# Designing a minibinder against a Bartonella YadA-like protein

The target is a YadA-like family protein from Bartonella, or possibly one domain of it: EKMETVLDDAKKYTDEKVENIVSEAKDYTDMKFDSLNYNIEGVKQEARQAAAIGLAVSSLRYEDAPGALSIAFSSGSWRSQSAIAFGAGYTSESGDIRSNVSVTTAGGHWGIGAGISVRLK

The starting design is a helical minibinder of 90 residues: SKLEEAMKVPQEQHIKAASKFAGLSEEEVEEIVEETVEEAKETGDPKEAAKKLIEKIKELGEEEGASPKRVKDAAEVLAPFIIISYAILN

Structure prediction before any mutation:
Amino acid sequence: EKMETVLDDAKKYTDEKVENIVSEAKDYTDMKFDSLNYNIEGVKQEARQAAAIGLAVSSLRYEDAPGALSIAFSSGSWRSQSAIAFGAGYTSESGDIRSNVSVTTAGGHWGIGAGISVRLK
Amino acid sequence: SKLEEAMKVPQEQHIKAASKFAGLSEEEVEEIVEETVEEAKETGDPKEAAKKLIEKIKELGEEEGASPKRVKDAAEVLAPFIIISYAILN
């Protein structure tokens, strides 16, 4: 009877320690899961911003006339993210070469792109 | 600034292209571009600075015996950088 009481107390103590460890592990796991979800949402936002940037930059149009130096503005939107772009372009006097440089921004980030084209025929 | 640093890679690629078009050294072209951007900042007139870039590259190419058409094309490829550099600094 006294021996059984001691074993019951030890078992109860052990069960309580295990329950606390499991609870702490669950809390730690939940915190890590929430952190991962937060990071995933950030990555999704950045991907949508990149798509909006692509739409903005690809919408820039420059003057095609030989010898023309022009500027252009554009915007793009993708899945509730938006971007703007500003660029300058030049068409050579012969019309054979075109060049452009652009700056774009979305979500407080900036980017620069540049291109050259050469007419073959 | 951070935007100026971001411009370095695309600017270097365009300088390489211009150098190959005109047969001029990358260092000569780069120096002229830098001077032209500084002039645009001082005068507030990037279009005029871009025209002077074209004239400077043309003069350098004539001294080296390069084709006038190739030298002009090289300078014109770089003109949008003058405009954009001015815009980001102002």

The site lies mainly on the target's β-strands. These present hydrophobic side chains (Leu69, Ile97, Val101, Val103, Ile112, Ile116 and Val118), the aromatic Tyr90 and several small residues (Ala88, Ser99, Ala114 and Gly115). A target loop adds the polar Ser92, Glu93, Ser94 and Asp96.

All structures here are predicted, and the outcomes are computed from them, not measured. Each round edits the running best and is compared with it. At first this is the starting design, which cannot be placed reliably on the target.

Round 1. L3M+F21Y underperforms the starting design in silico. Both edits lie in helix 1, where one makes a side chain more flexible and the other adds a hydroxyl to a ring. Neither design has a dependable pose, so contacts cannot explain the difference.

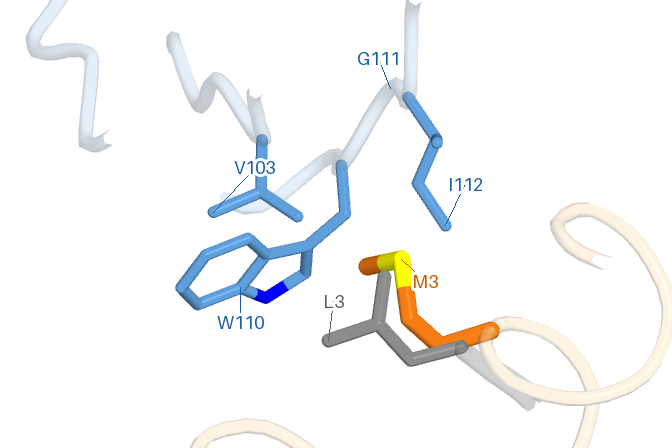
L3M near target Val103, Trp110 and Ile112, with the old side chain in gray, the new one in orange and target residues in blue. In every panel, a dashed line is a polar contact in that particular model; some don't hold up in repeat predictions, and the text doesn't count them.

Round 2. With I54F+D73L, the design underperforms in silico. Helix 3 gains an aromatic ring and helix 4 trades a negative charge for leucine, but the added hydrophobicity yields no clear binding mode.

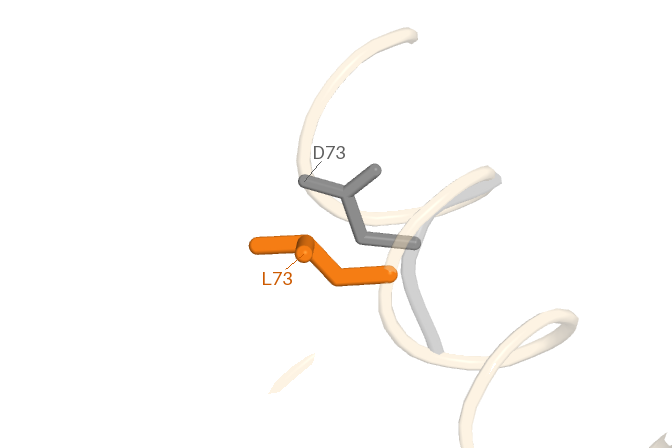
D73L, with the old binder laid onto the new pose and no target residue close enough to draw.

Round 3. V77Y+I88Y underperforms in silico. Two β-branched residues of helix 4 become much larger tyrosines, and the binder's position on the target remains unresolved.

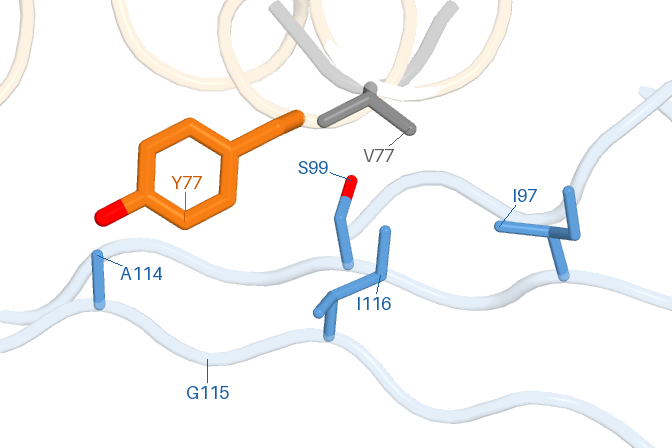
V77Y with target Ile97, Ser99 and Ile116.

Round 4. The combination H14S+P80A+I84Y underperforms in silico. It shortens a polar side chain in helix 1, while helix 4 loses a proline and gains a ring. Alanine generally suits a helix better than proline, yet in this company it does not produce a trustworthy pose.

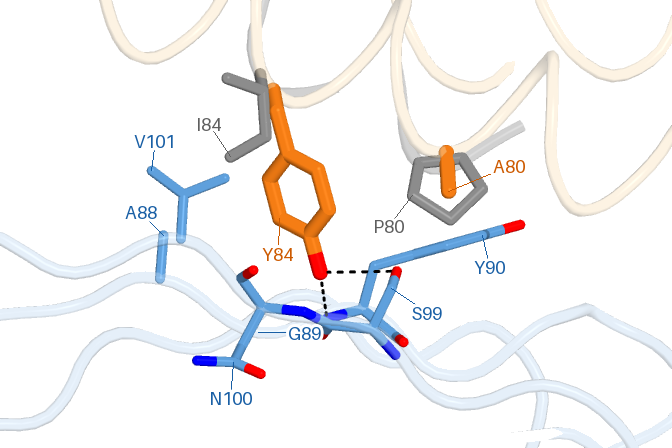
I84Y and P80A near target Ala88, Tyr90 and Val101, with the old binder laid onto the new pose.

Round 5. A17P+K72E+I84V underperforms in silico. Proline may disturb helix 1, while helix 4 undergoes a charge reversal and loses a little bulk. The placement is too uncertain to assign a cause.

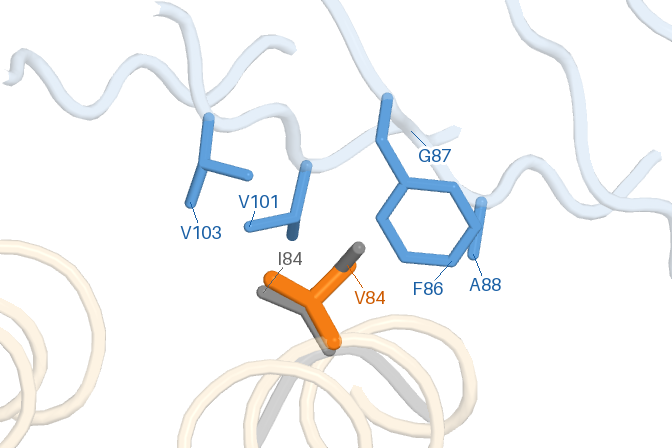
I84V beside target Phe86, Ala88, Val101 and Val103.

Round 6. E76W+I83Y gives a variant that underperforms in silico. Large aromatic residues replace an acid and an aliphatic residue in helix 4, again without settling the binder on the target.

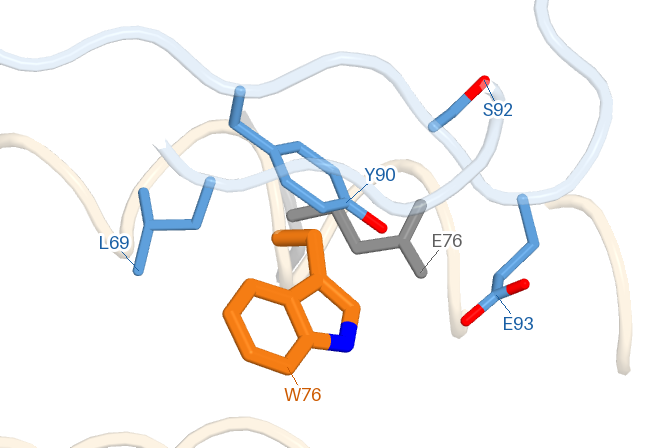
E76W with target Leu69, Tyr90, Ser92 and Glu93.

Round 7. K69E+F81Y underperforms in silico. Reversing a charge and adding a hydroxyl in helix 4 gives no reliable contacts to interpret. The starting design is still the running best.

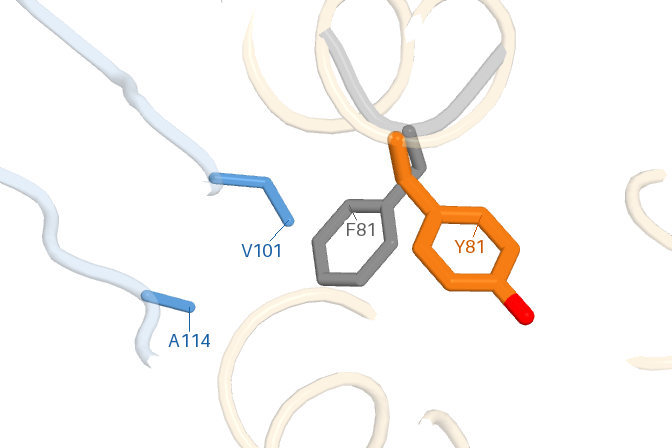
F81Y near target Val101 and Ala114.

Round 8. L3M+F21Y+P80M outperforms the starting design in silico by a wide margin, and all three edits are carried forward. A defined interface appears. In helix 1, Met3 grazes target Trp110 and Ile112, while binder Tyr21 lies against target Asp96, Ile97 and Val118 and hydrogen-bonds to the aspartate. In helix 4, Met80 rests on target Leu69 and Tyr90. Only P80M separates this variant from that of round 1, so it makes the difference in this background. Methionine probably both regularizes the helix and supplies a long, flexible hydrophobic contact, which the alanine of round 4 could not offer.

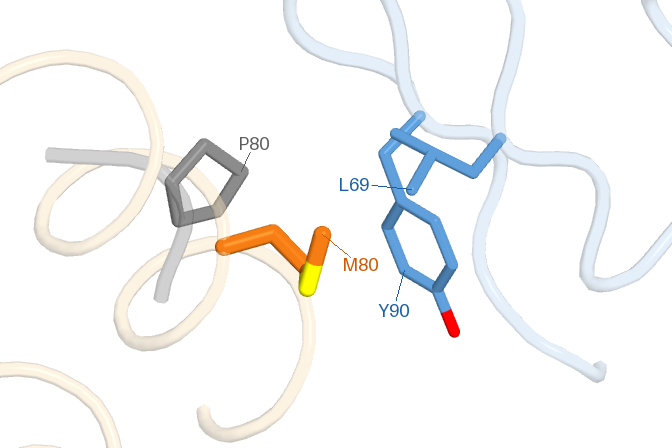
P80M beside target Leu69 and Tyr90, with the old binder laid onto the new pose.

Round 9. M7A+Y21W underperforms the new running best in silico. Binder Met7 contacts target Val101 and Ile112, whereas alanine only brushes the isoleucine. Binder Trp21 keeps the tyrosine's neighbors but lacks its hydrogen bond to target Asp96. Elsewhere, binder Asp73 gains contacts and binder Val77 exchanges target Tyr90 for Ile116. Either the shorter side chain or the altered ring could be responsible.

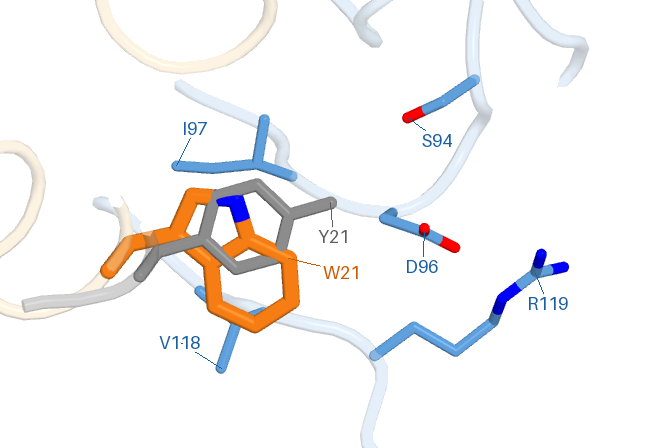
Y21W with target Asp96, Ile97 and Val118.

Round 10. In silico, P10F+Y21F+S85I underperforms. Binder Phe10 extends the proline's contact with target Ala114 to Ile112 and Gly113, and binder Ile85 meets target Val101 more fully than serine does. However, binder Phe21 cannot hydrogen-bond to target Asp96, and binder His14 loses both its packing and its backbone hydrogen bond at target Gly115. The added bulk may be displacing useful interactions nearby.

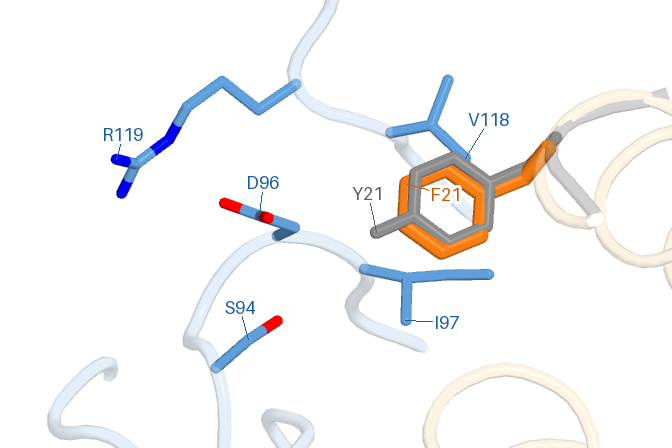
Y21F with target Asp96, Ile97 and Val118.

Round 11. A17V+K20A outperforms the running best in silico, and both edits are kept. In helix 1, Val17 sits against target Ile116 as alanine does, but offers more hydrophobic surface. Binder position 20 makes no consistent target contact as either lysine or alanine. Binder Met3 now settles more firmly on target Ile112. A closer fit of helix 1 is a plausible explanation, although the two edits are not tested separately.

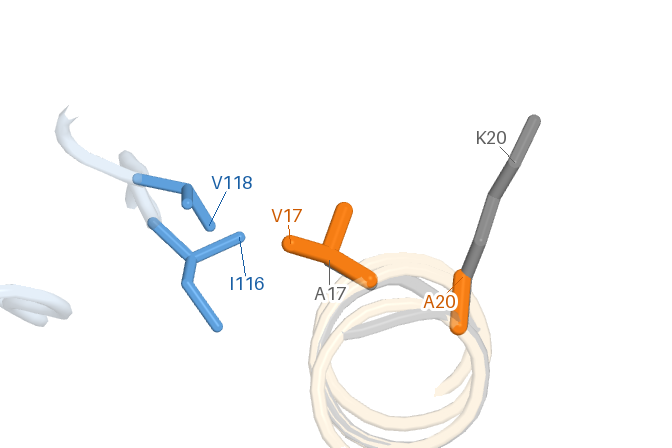
A17V and K20A with target Ile116 and Val118.

Round 12. The pair K72F+D73P underperforms in silico. In helix 4, Asp73 touches target Ser92 and hydrogen-bonds to target Ser94, although it lies near the like charge of target Asp96. Proline removes that charge and contacts target Ser94 and Ile97, but forfeits the hydrogen bond. Binder Phe72 loses the lysine's faint contact with target Glu93, and binder His14 parts from target Ala114. Any relief of repulsion seems too small to cover these losses.

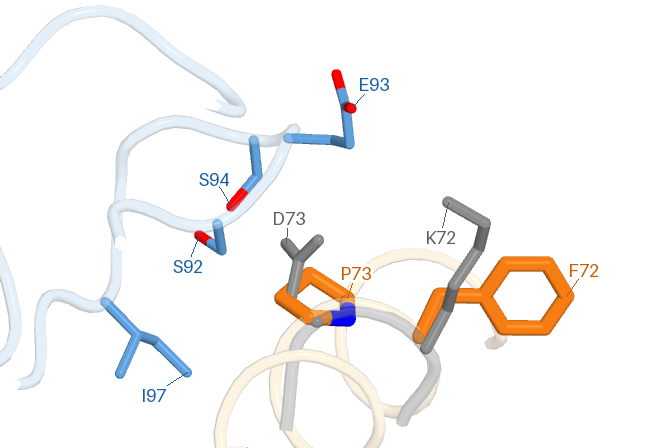
D73P and K72F near target Ser92, Glu93, Ser94 and Ile97.

Round 13. A18D+I88V underperforms severely in silico, and the binder can no longer be placed with confidence. In the running best, Ala18 of helix 1 is just within reach of target Ile97 and Ile116, and Ile88 of helix 4 leans on target Val101. A carboxylate beside those target isoleucines would probably be costly to strip of water, and valine may shorten a useful contact. Their shares of the loss are unknown.

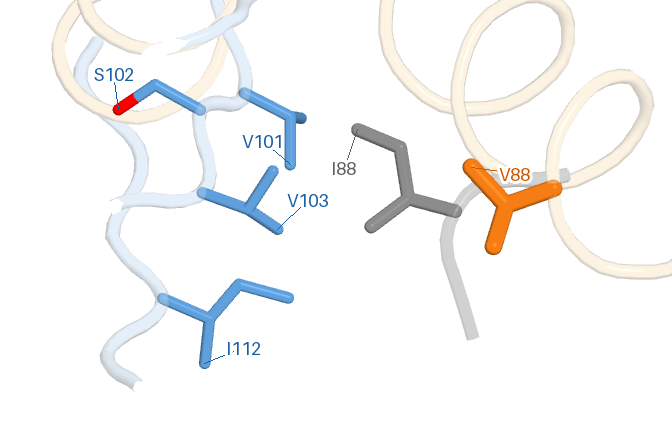
I88V near target Val101, Val103 and Ile112, with the variant laid onto the earlier design's pose.

Round 14. With A6F+K69Y+F81M, the design underperforms in silico. Binder Phe6 and Tyr69 turn glancing contacts with target Ile112 and Ser94, respectively, into fuller ones, and binder Val77 reaches target Ile116. In helix 4, however, the Phe81 ring that lies on target Val101 gives way to a methionine that only skims target Ser99 and Val101. This suggests that gains at the edges do not repay weaker packing in the middle.

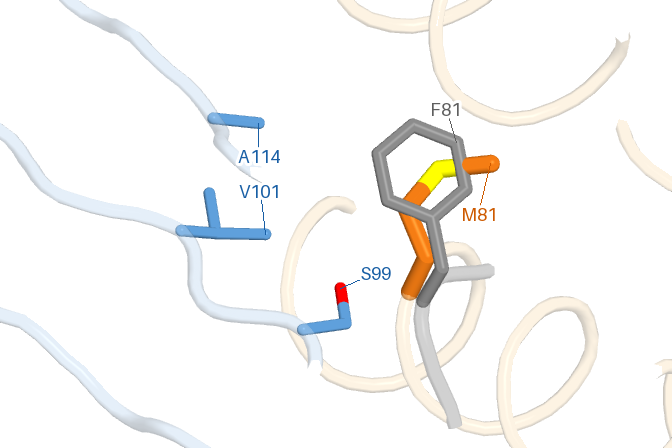
F81M with target Ser99, Val101 and Ala114.

Round 15. V17R+E76L+M80V underperforms by a large margin in silico, leaving no reliable pose. Arginine brings a charge to where binder Val17 meets target Ile116. Leucine cannot form the hydrogen bonds that binder Glu76 makes to target Tyr90 and the backbone of target Glu93. Valine is shorter than binder Met80 and may not reach target Leu69 and Tyr90. Any of these could contribute.

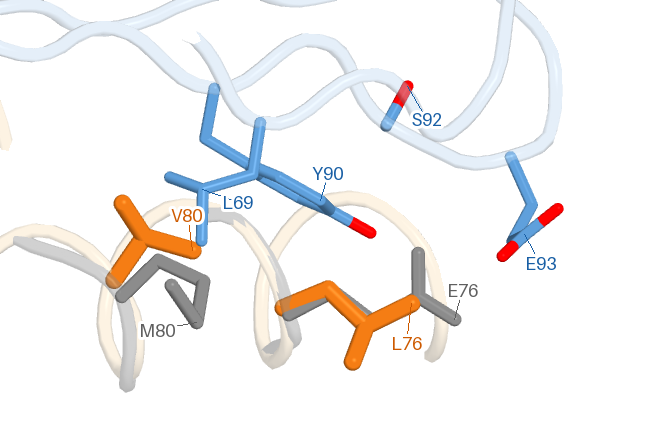
E76L and M80V near target Leu69, Tyr90 and Glu93, with the variant laid onto the earlier design's pose.

Round 16. M3L+I84Y underperforms in silico. Binder Leu3 keeps only a trace of the methionine's contact with target Ile112. Binder Tyr84 retains the isoleucine's contacts with target Ala88 and Val101 and adds Asn100, while binder Ile88 gains target Val103. Yet binder His14 loses target Ala114 and its hydrogen bond to the Gly115 backbone, and binder Val77 leaves target Tyr90. The larger ring may alter how both helices sit, though its effect is not isolated.

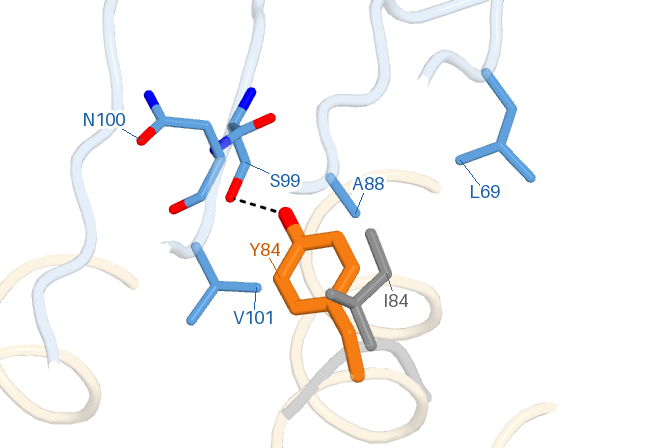
I84Y with target Ala88, Asn100 and Val101.

Round 17. A6K+M7F+E76D performs about level with the running best in silico and is not adopted. In helix 1, Lys6 improves on alanine's slight contact with target Ile112, and binder Phe7 touches target Val101 as well as Ile112. The shorter Asp76 of helix 4 stays against target Tyr90 but loses the glutamate's hydrogen bonds, while binder Asp73 gains bonds to target Ser92 and the Ser94 backbone. Gains and losses appear to cancel.

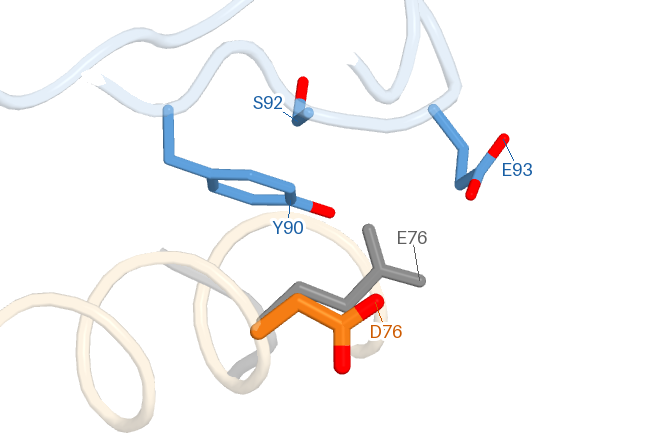
E76D beside target Tyr90, Ser92 and Glu93.

Round 18. In silico, E76H+M80E+I84L underperforms heavily, and the pose shifts. Binder His76 lies on target Leu69 and Tyr90 without the glutamate's hydrogen bonds. Binder Glu80 gives up the methionine's hydrophobic contacts and bonds to target Ser99 and the Tyr90 backbone. Binder Leu84 keeps target Val101 but moves from Ala88 toward Phe86 and Val103. In helix 1, Pro10 leaves target Ala114, and binder His14 trades its bonds to target Ser99 and Gly115 for one to the Asn100 backbone. A charge at binder position 80 may force this rearrangement, and the new hydrogen bonds do not rescue it.

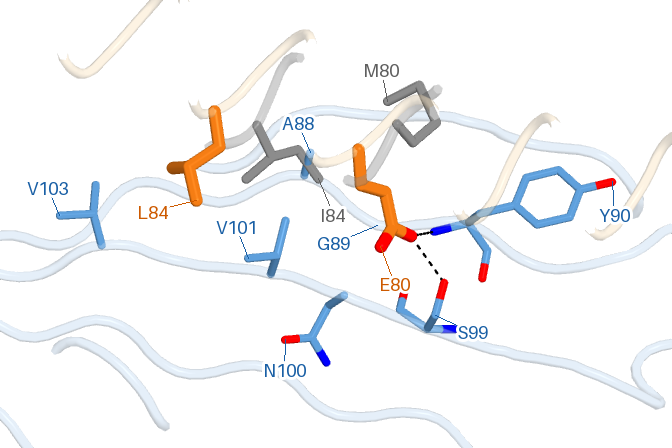
M80E and I84L near target Ala88, Tyr90, Ser99 and Val101, with the old binder laid onto the new pose.

Round 19. M7F+E76R+F81P greatly underperforms in silico, and no dependable placement remains. Binder Phe7, replacing the methionine beside target Ile112, is tolerated in round 17, so suspicion falls on helix 4. There arginine reverses the charge next to target Tyr90, while proline removes the ring from target Val101 and may kink the helix.

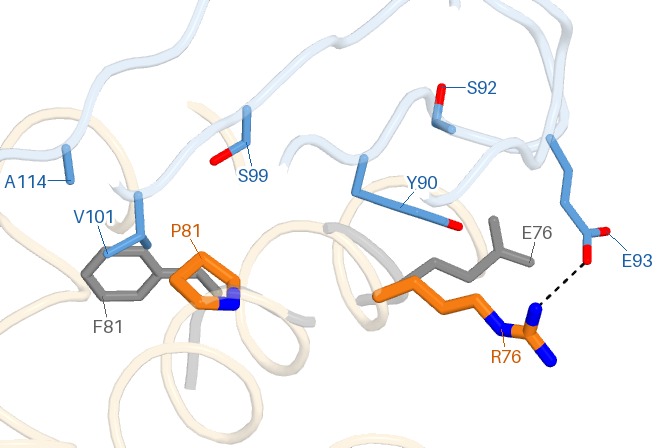
E76R and F81P with target Tyr90, Glu93, Ser99 and Val101.

The best design overall comes from round 11. It carries L3M+A17V+K20A+F21Y+P80M, has a confidently predicted interface and far outperforms the start in silico.

Its sequence is: SKMEEAMKVPQEQHIKVASAYAGLSEEEVEEIVEETVEEAKETGDPKEAAKKLIEKIKELGEEEGASPKRVKDAAEVLAMFIIISYAILN

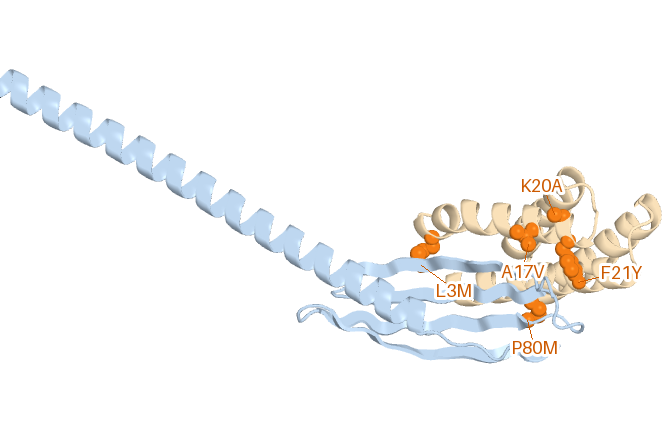
The whole final complex, with the target in pale blue, the binder in pale orange and side chains that differ from the start as orange spheres.

For this target, the predictions favor a binder that lays helices 1 and 4 on the hydrophobic strands. The clearest preference is for a long, flexible, nonpolar side chain at binder position 80, where methionine meets target Leu69 and Tyr90. Along the same helix, Val77 covers target Tyr90 and Ile97, and the binder's aromatic Phe81 and aliphatic Ile84 and Ile88 gather around target Val101. Helix 1 supplies further nonpolar contacts: Met3 and Met7 on target Ile112, Pro10 on target Ala114, Val17 on target Ile116, and the Tyr21 ring on target Asp96, Ile97 and Val118. That tyrosine's hydrogen bond is not a steady feature of the final model, so it may be dispensable.

Polar side chains are favored where they have partners. Binder His14 bonds to target Ser99 and the Gly115 backbone, and its contacts erode in several underperforming variants. Binder Asp73 bonds to target Ser94, and binder Glu76 to target Tyr90 and the Glu93 backbone, although aspartate serves about as well at position 76 in one combination.

The predictions disfavor charges at binder positions 17, 18 and 80, new prolines in the contacting helices, shortened hydrophobic contacts and added bulk that unseats binder His14. Because these edits are tested in groups, each warning is an inference about predicted binding.